The target was the ribonuclease P protein component.

Target sequence: MDNKDESFPKSERLTKTHQFQQVYNHGYSIANNLIVMYMLKKKQKQRRIGFSVSKKIGNAVVRNRIKRILKEIYRRNKNKLITNIDLVLIGRKRISDSSYQEIKRAVFDLFEQAKII

Starting minibinder: QNLIFIFTPEEQKALNQLLIDIFSKYNATGGKDPKAEFQRLMDKAFQDLEKIVDKMEAERKAKLAQ

Co-folded model of the target and the binder:
Amino acid sequence: MDNKDESFPKSERLTKTHQFQQVYNHGYSIANNLIVMYMLKKKQKQRRIGFSVSKKIGNAVVRNRIKRILKEIYRRNKNKLITNIDLVLIGRKRISDSSYQEIKRAVFDLFEQAKII
Amino acid sequence: QNLIFIFTPEEQKALNQLLIDIFSKYNATGGKDPKAEFQRLMDKAFQDLEKIVDKMEAERKAKLAQ
């Protein structure tokens, strides 16, 4: 029944300015000590997600590591999420010192609080 | 378990308005910025958002210490 799809195709990516603007203008956010998550529920069953790791968090090596971790957490678990939503995960400063498991727990705590899993 | 920070309606409006204002400046420049300009705008927006979230968190901690 469930095909384990762990890909991250273009159709699941927030990449355009107006897509981010819709999420910020009409969505809402919750946060914990590692992540701010912005959310916009929509009618279309085409989930998109974007990741933001600002230059304040660290150098390019650190930022690329955090982006890879967040993408992997999404890819491996996206089948558990509702499909009619756009998401932006924003790394907070402390995320640079966090392990994969700590980041995963922080992401899932937000998913559970928002009731999107 | 991570402590979840749920924003008040006023805090949420302030965060949203910050991002709206930054994107309004992008639109005022013609709305045809290259990818590099968009990325700089996004980096700026998220840095400012993080500062505001940190300030809100610090204010709540200070109130609890009273």
């Amino acid at each position: 029944m469930d095909n384990k799809d762990e890909s991250f195709p273009k159709s699941e990516r927030l990449t355009k300015t107006h897509q981010f603007q819709q999420v910020y203008n009409h969505g809402y956010s919750i946060a914990n000590n590692l992540i701010v998550m912005y959310m916009l529920k929509k009618k279309q069953k085409q989930r998109r997600i974007g990741f933001s790791v600002s230059k304040k968090i660290g150098n390019a090596v650190v930022r690329n590591r955090i982006k890879r971790i967040l993408k992997e957490i999404y890819r491996r678990n996206k089948n558990k999420l509702i499909t009619n939503i756009d998401l932006v995960l924003i790394g907070r400063k402390r995320i640079s010192d966090s392990s994969y498991q700590e980041i995963k727990r922080a992401v899932f705590d937000l998913f559970e609080q928002a009731k999107i899993i | 378990q991570n402590l979840i920070f749920i924003f008040t309606p006023e805090e949420q409006k302030a965060l949203n308005q910050l991002l709206i204002d930054i994107f309004s400046k992008y639109n005022a420049t013609g709305g045809k910025d290259p990818k590099a300009e968009f990325q700089r705008l996004m980096d700026k927006a998220f840095q400012d958002l993080e500062k505001i979230v940190d300030k809100m968190e610090a204010e709540r901690k200070a109130k609890l210490a009273q």

All structures and changes in binding described here were predictions, not measurements.

Step 1 was Leu49→Pro, and its predicted consequence for complex formation was a loss. Leu49, in the binder's second helix, had rested against target Val36. The proline variant could not be placed on the target with confidence, so its contacts were unknown. Proline lacks a backbone NH and probably disturbed the helix. The starting design remained the incumbent, the best so far.

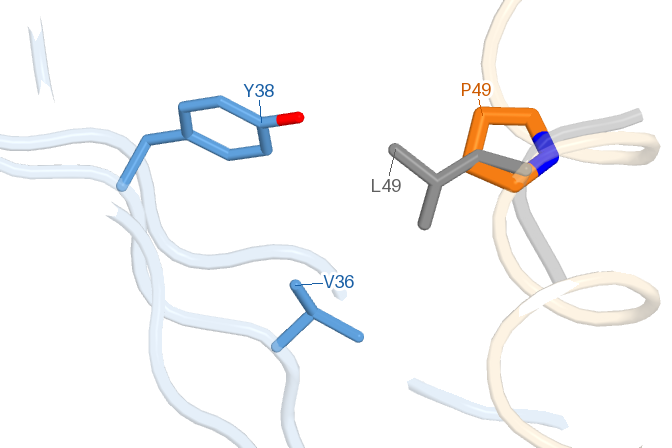
Leu49→Pro beside target Val36 and Tyr38, with the old side chain gray, the new one orange and target residues blue. Only one of the repeated predictions is pictured each time, with dashes for its possible hydrogen bonds; only those that persist from model to model count as bonds in the text.

In step 2, the predicted change in binding for Leu19→Phe was a large increase, and the variant became the incumbent. At this site in the first helix, both side chains lay against target Tyr24 and Tyr38, but a larger, flat ring presumably fitted the two tyrosines better. Nearby, binder Asn16 lost its hydrogen bond to target Tyr38, while the backbone of binder Leu15 gained one.

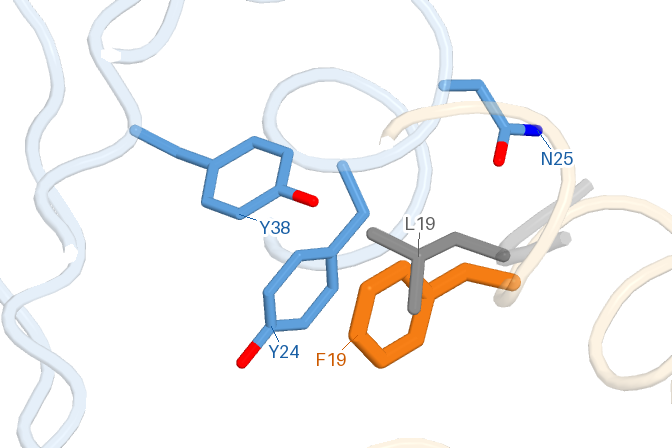
Leu19→Phe with target Tyr24, Asn25 and Tyr38.

Swapped into the incumbent at step 3, Phe46→Tyr impaired modelled binding and was dropped. Phe46, in the second helix, had touched target Tyr24, Ser52, Ser54 and Ile90; tyrosine kept only the last two. The added hydroxyl may have been too bulky or too polar for the site, shifting the ring.

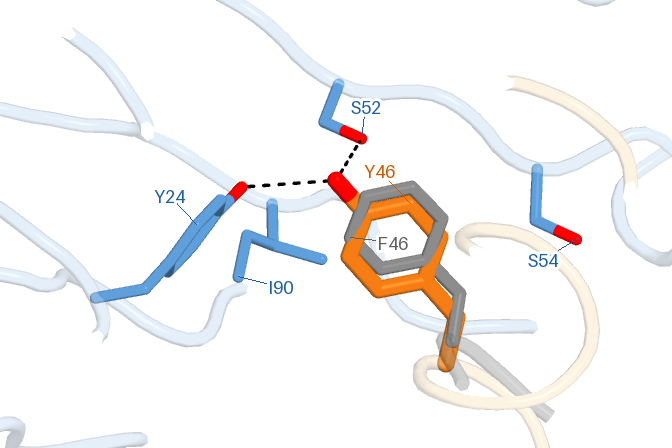
Phe46→Tyr with target Tyr24, Ser52, Ser54 and Ile90.

The Phe19→Asp variant of step 4 was predicted to bind far more weakly than the incumbent. Aspartate gave up the packing against target Tyr24 and Tyr38 and only grazed Gln21, while binder Phe23 lost contact with target Phe20. A short carboxylate, costly to remove from water, seemed poorly suited to this aromatic surface. Phe19 stayed.

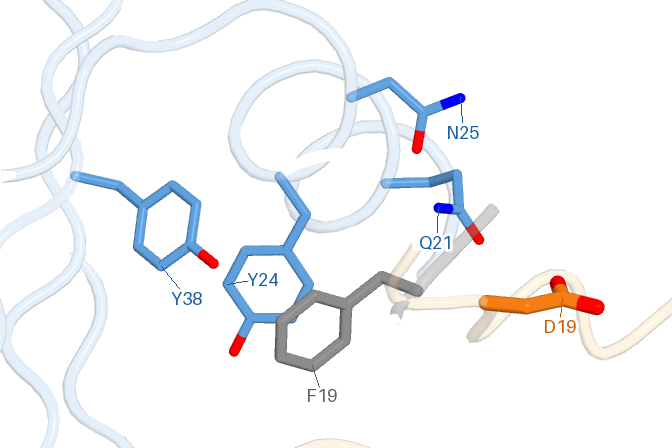
Phe19→Asp with target Gln21, Tyr24, Asn25 and Tyr38.

Step 5, Phe7→Ser/Leu15→Ala, made no appreciable difference to predicted complex formation, and neither mutation was kept. Phe7, in the binder's N-terminal loop, had lain along target Ser29, Ile30 and Ala31, whereas serine merely brushed Tyr28 and Ser29. Ala15 preserved the hydrogen bond to target Tyr38, which came from the backbone. The contacts did not explain why losing the ring cost so little.

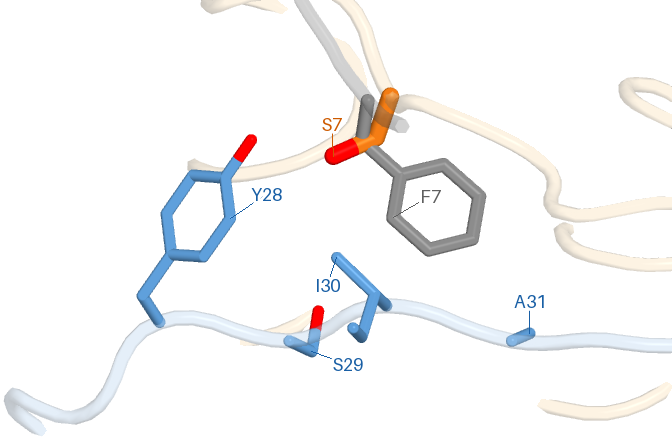
Phe7→Ser with target Tyr28, Ser29, Ile30 and Ala31.

For Phe19→Lys, step 6, the computed change in binding was a large decrease, and the incumbent stood. Lysine still reached target Tyr24 and Tyr38 and added a hydrogen bond to the Tyr24 backbone. That apparently could not make up for replacing a rigid ring with a flexible, charged chain. Farther off, binder Phe7 lost contact with target Ala31.

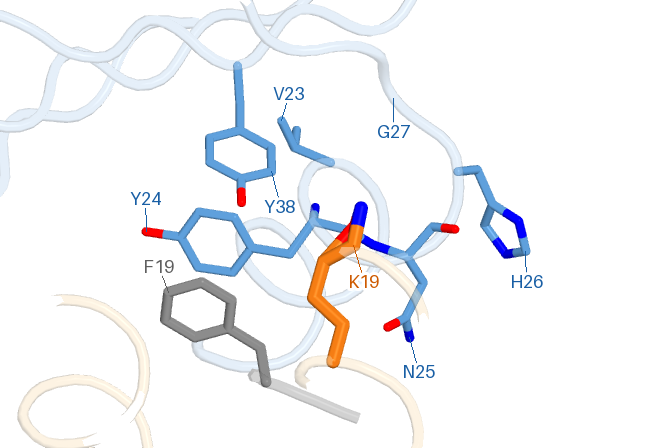
Phe19→Lys with target Val23 through Gly27 and Tyr38.

Introduced at step 7, Phe5→Leu boosted predicted binding and was carried forward. This loop residue kept both its backbone-to-backbone hydrogen bond and its packing with target Ala31, but no longer touched Asn32. Binder Asn2 also lost contacts with target Asn32 and Asp109. Leucine appeared sufficient beside the target strand, although these losses offered no clear reason for a gain.

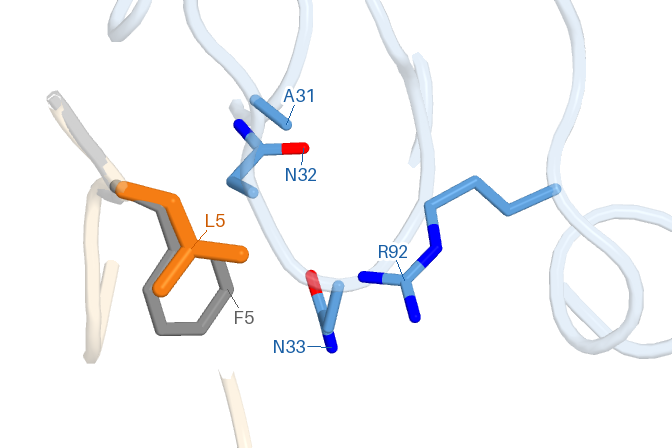
Phe5→Leu with target Ala31, Asn32, Asn33 and Arg92.

Step 8 gave the Leu15→Phe variant, a weaker predicted binder than the incumbent, and it was set aside. The backbone hydrogen bond from position 15 to target Tyr38 disappeared, and the new ring made only glancing contact with Ser29 and Tyr38. Binder Gln12 and Asn16 bonded to that tyrosine instead, and binder Leu49 lost contact with target Ile90. The extra bulk may have displaced its neighbours without adding useful packing.

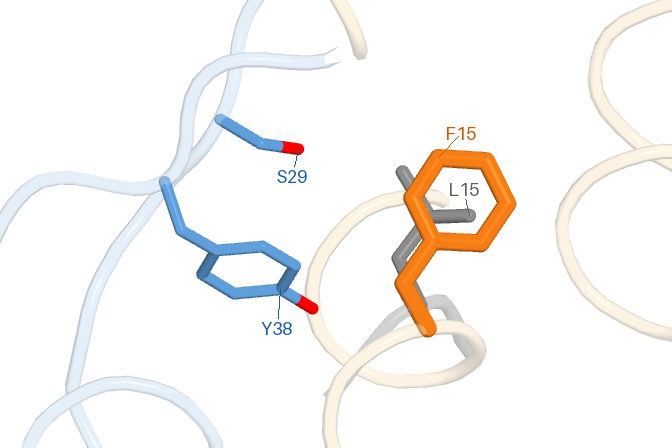
Leu15→Phe with target Ser29 and Tyr38.

Step 9 was Tyr26→Glu, with essentially no consequence for modelled complex formation, so the incumbent remained. Tyr26, in the first helix, had leaned on target Thr17, while glutamate found no lasting partner. Binder Phe38 picked up target Thr17 and Phe20 as binder Phe23 let go of Phe20. These exchanges, along with others nearby, may have cancelled out.

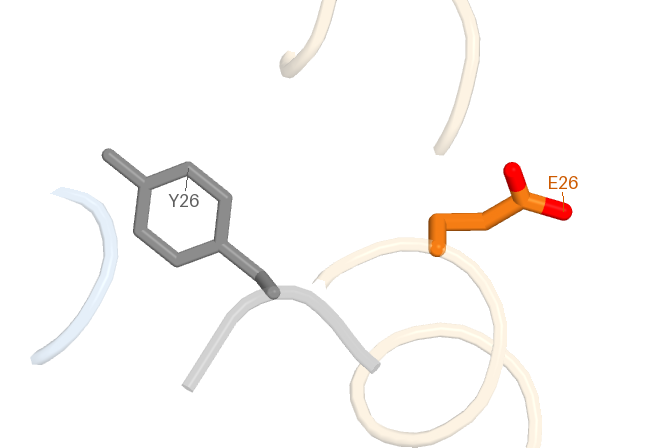
Tyr26→Glu, with the old binder overlaid on the new pose and no target residue near enough to draw.

At step 10, the expected change in binding for Gln1→His was negligible, and the mutation was not retained. The binder's first residue had only skimmed target Asp109, and histidine made no persistent contact. This was consistent with a loose chain end that contributed little.

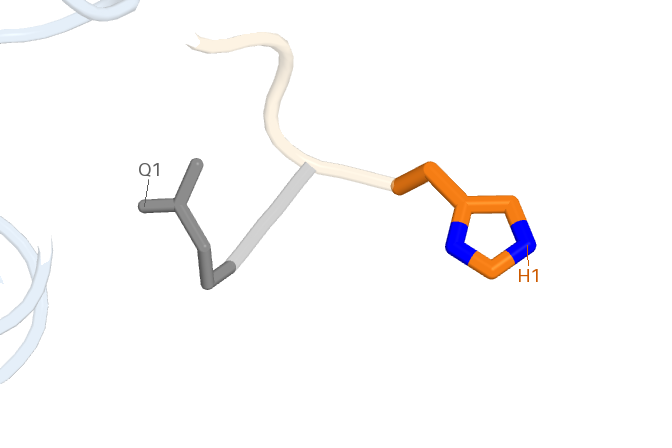
Gln1→His, with the old binder superimposed on the new pose and no target residue within drawing range.

Placed in the incumbent at step 11, Ile4→His/Glu57→Tyr severely impaired predicted binding and was discarded. In the loop, Ile4 had packed against target Asp109 and Gln113; histidine kept only Gln113, adding a hydrogen bond to it. In the second helix, Glu57 had formed a salt bridge with target Arg92, whereas tyrosine lay against Asn32 and Asn33 and bonded to the Asn33 backbone. Losing the charge pair, the loop packing or both could have been responsible, since neither mutation was tried alone.

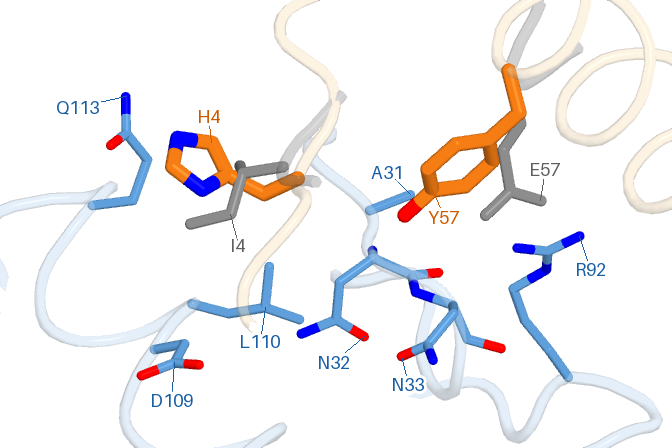
Ile4→His/Glu57→Tyr with target residues including Asn32, Asn33, Arg92, Asp109 and Gln113.

The Phe19→Val/Leu49→Glu variant of step 12 was computed to be a far weaker binder, leaving the incumbent in place. Valine still touched target Tyr24, though it had less surface to offer. Leu49 had contacted target Val36, Tyr38 and Ile90; glutamate held only Tyr38, to which it hydrogen-bonded. Both the smaller side chain at 19 and a charge beside nonpolar strand residues were plausible costs, but their shares could not be separated.

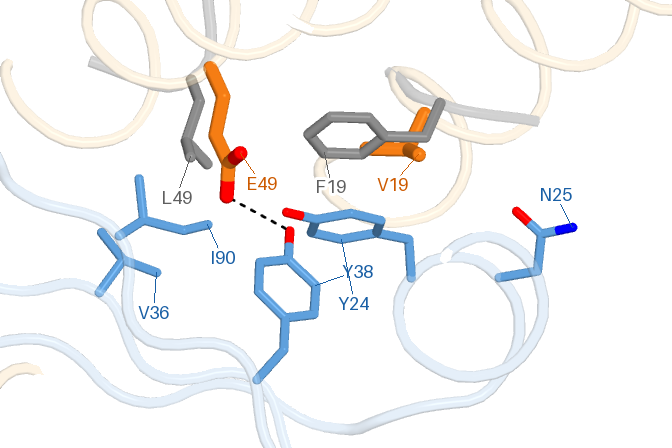
Phe19→Val/Leu49→Glu with target Tyr24, Asn25, Val36, Tyr38 and Ile90.

Step 13 was Phe46→Leu/Leu49→His, and the predicted result for complex formation was a gain, making it the incumbent. Leu46 retained target Ser52, Ser54 and Ile90 but not Tyr24. His49 gave up target Ile90, stayed against Val36 and Tyr38, and hydrogen-bonded to Tyr38 as the backbone of binder Leu15 ceased to. Binder Asp43 also gained a hydrogen bond to target Ser54. Histidine can combine packing with hydrogen bonding while uncharged, which may have suited this site, but the gain belonged to the pair.

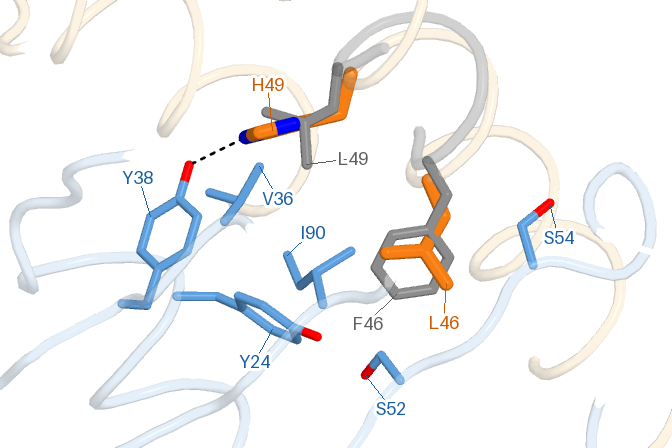
Phe46→Leu/Leu49→His with target Tyr24, Val36, Tyr38, Ser52, Ser54 and Ile90.

In step 14, the modelled change in binding for Asp33→Met was an increase, and the mutation was kept. Position 33 lay in the loop between the binder's helices, and neither side chain held a steady contact with the target. Binder Met42 gained packing against target Tyr24. An indirect effect on how the helices sat was possible, but the contacts did not establish a cause.

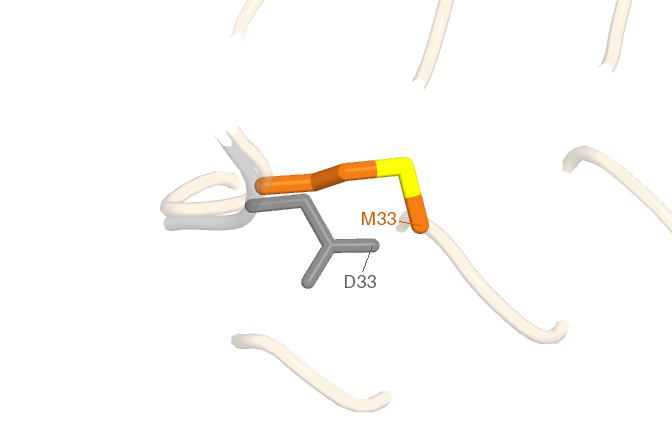
Asp33→Met, with no target residue close enough to be shown.

Substituted at step 15, Phe23→Tyr did not appreciably alter predicted binding, and Phe23 was retained. From the first helix, both rings contacted target Thr17, Phe20, Gln21 and Tyr24. Unlike position 46, this site seemed to have room for a hydroxyl, though it drew no benefit from one.

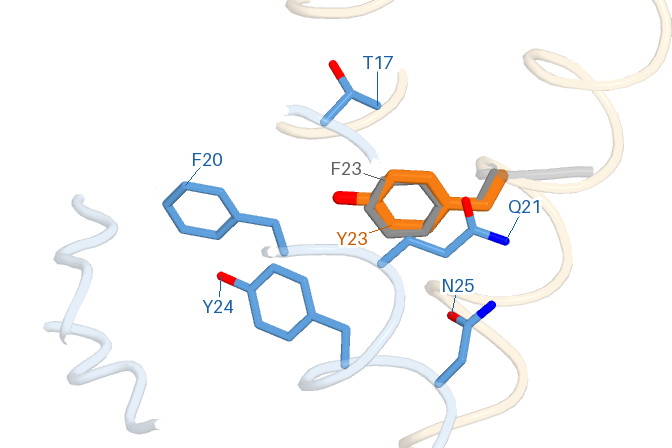
Phe23→Tyr with target Thr17, Phe20, Gln21, Tyr24 and Asn25.

The Phe19→Ile variant of step 16 was expected to bind more weakly than the incumbent and was not adopted. Isoleucine kept target Tyr24 but lost Tyr38, and the backbone of binder Ile20 lost its hydrogen bond to target Asn25. Taken with the earlier comparison against leucine, this suggested that hydrophobicity alone was not enough, and that the ring's size and shape mattered.

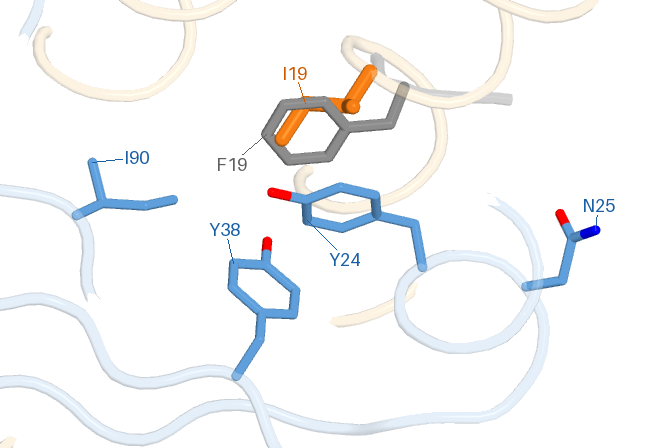
Phe19→Ile with target Tyr24, Asn25, Tyr38 and Ile90.

The best design overall was the incumbent from step 14, carrying Phe5→Leu/Leu19→Phe/Asp33→Met/Phe46→Leu/Leu49→His. It was predicted to bind far better than the start, and its interface was modelled with confidence.

Final sequence: QNLILIFTPEEQKALNQLFIDIFSKYNATGGKMPKAEFQRLMDKALQDHEKIVDKMEAERKAKLAQ

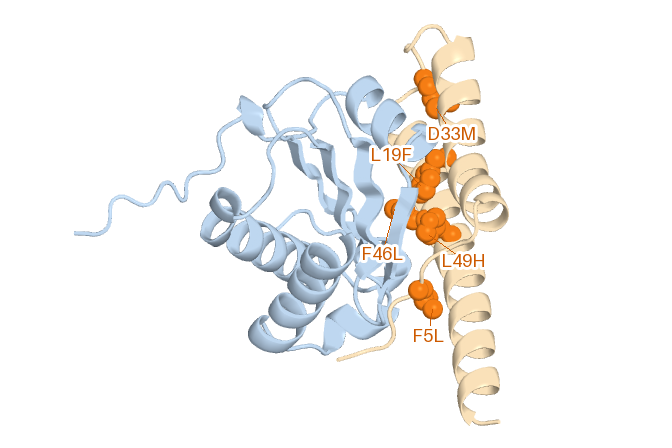
The whole final complex, with the target pale blue, the binder pale orange and side chains that differ from the start as orange spheres.

Above all, the predictions favored phenylalanine at binder position 19, against target Tyr24 and Tyr38. Beside it, position 23 accepted either phenylalanine or tyrosine on the target helix. In the binder's second helix, they favored Leu46 together with His49, covering target Ser52, Ser54, Ile90, Val36 and Tyr38. The best design also kept acidic Glu50, Asp54 and Glu57 around target Arg92, though none was tested alone. In the N-terminal loop it kept Ile4 against target Asp109 and Gln113, and leucine was preferred to phenylalanine at 5, where the backbone paired with target Ala31. Methionine was favored over aspartate at 33 for reasons that remained unclear.

The predictions argued against charged or smaller aliphatic residues at binder position 19, proline at 49, tyrosine at 46 and phenylalanine at 15, and against the pairs Ile4→His/Glu57→Tyr and Phe19→Val/Leu49→Glu. New hydrogen bonds did not by themselves ensure better predicted binding when an aromatic ring or a salt bridge was given up.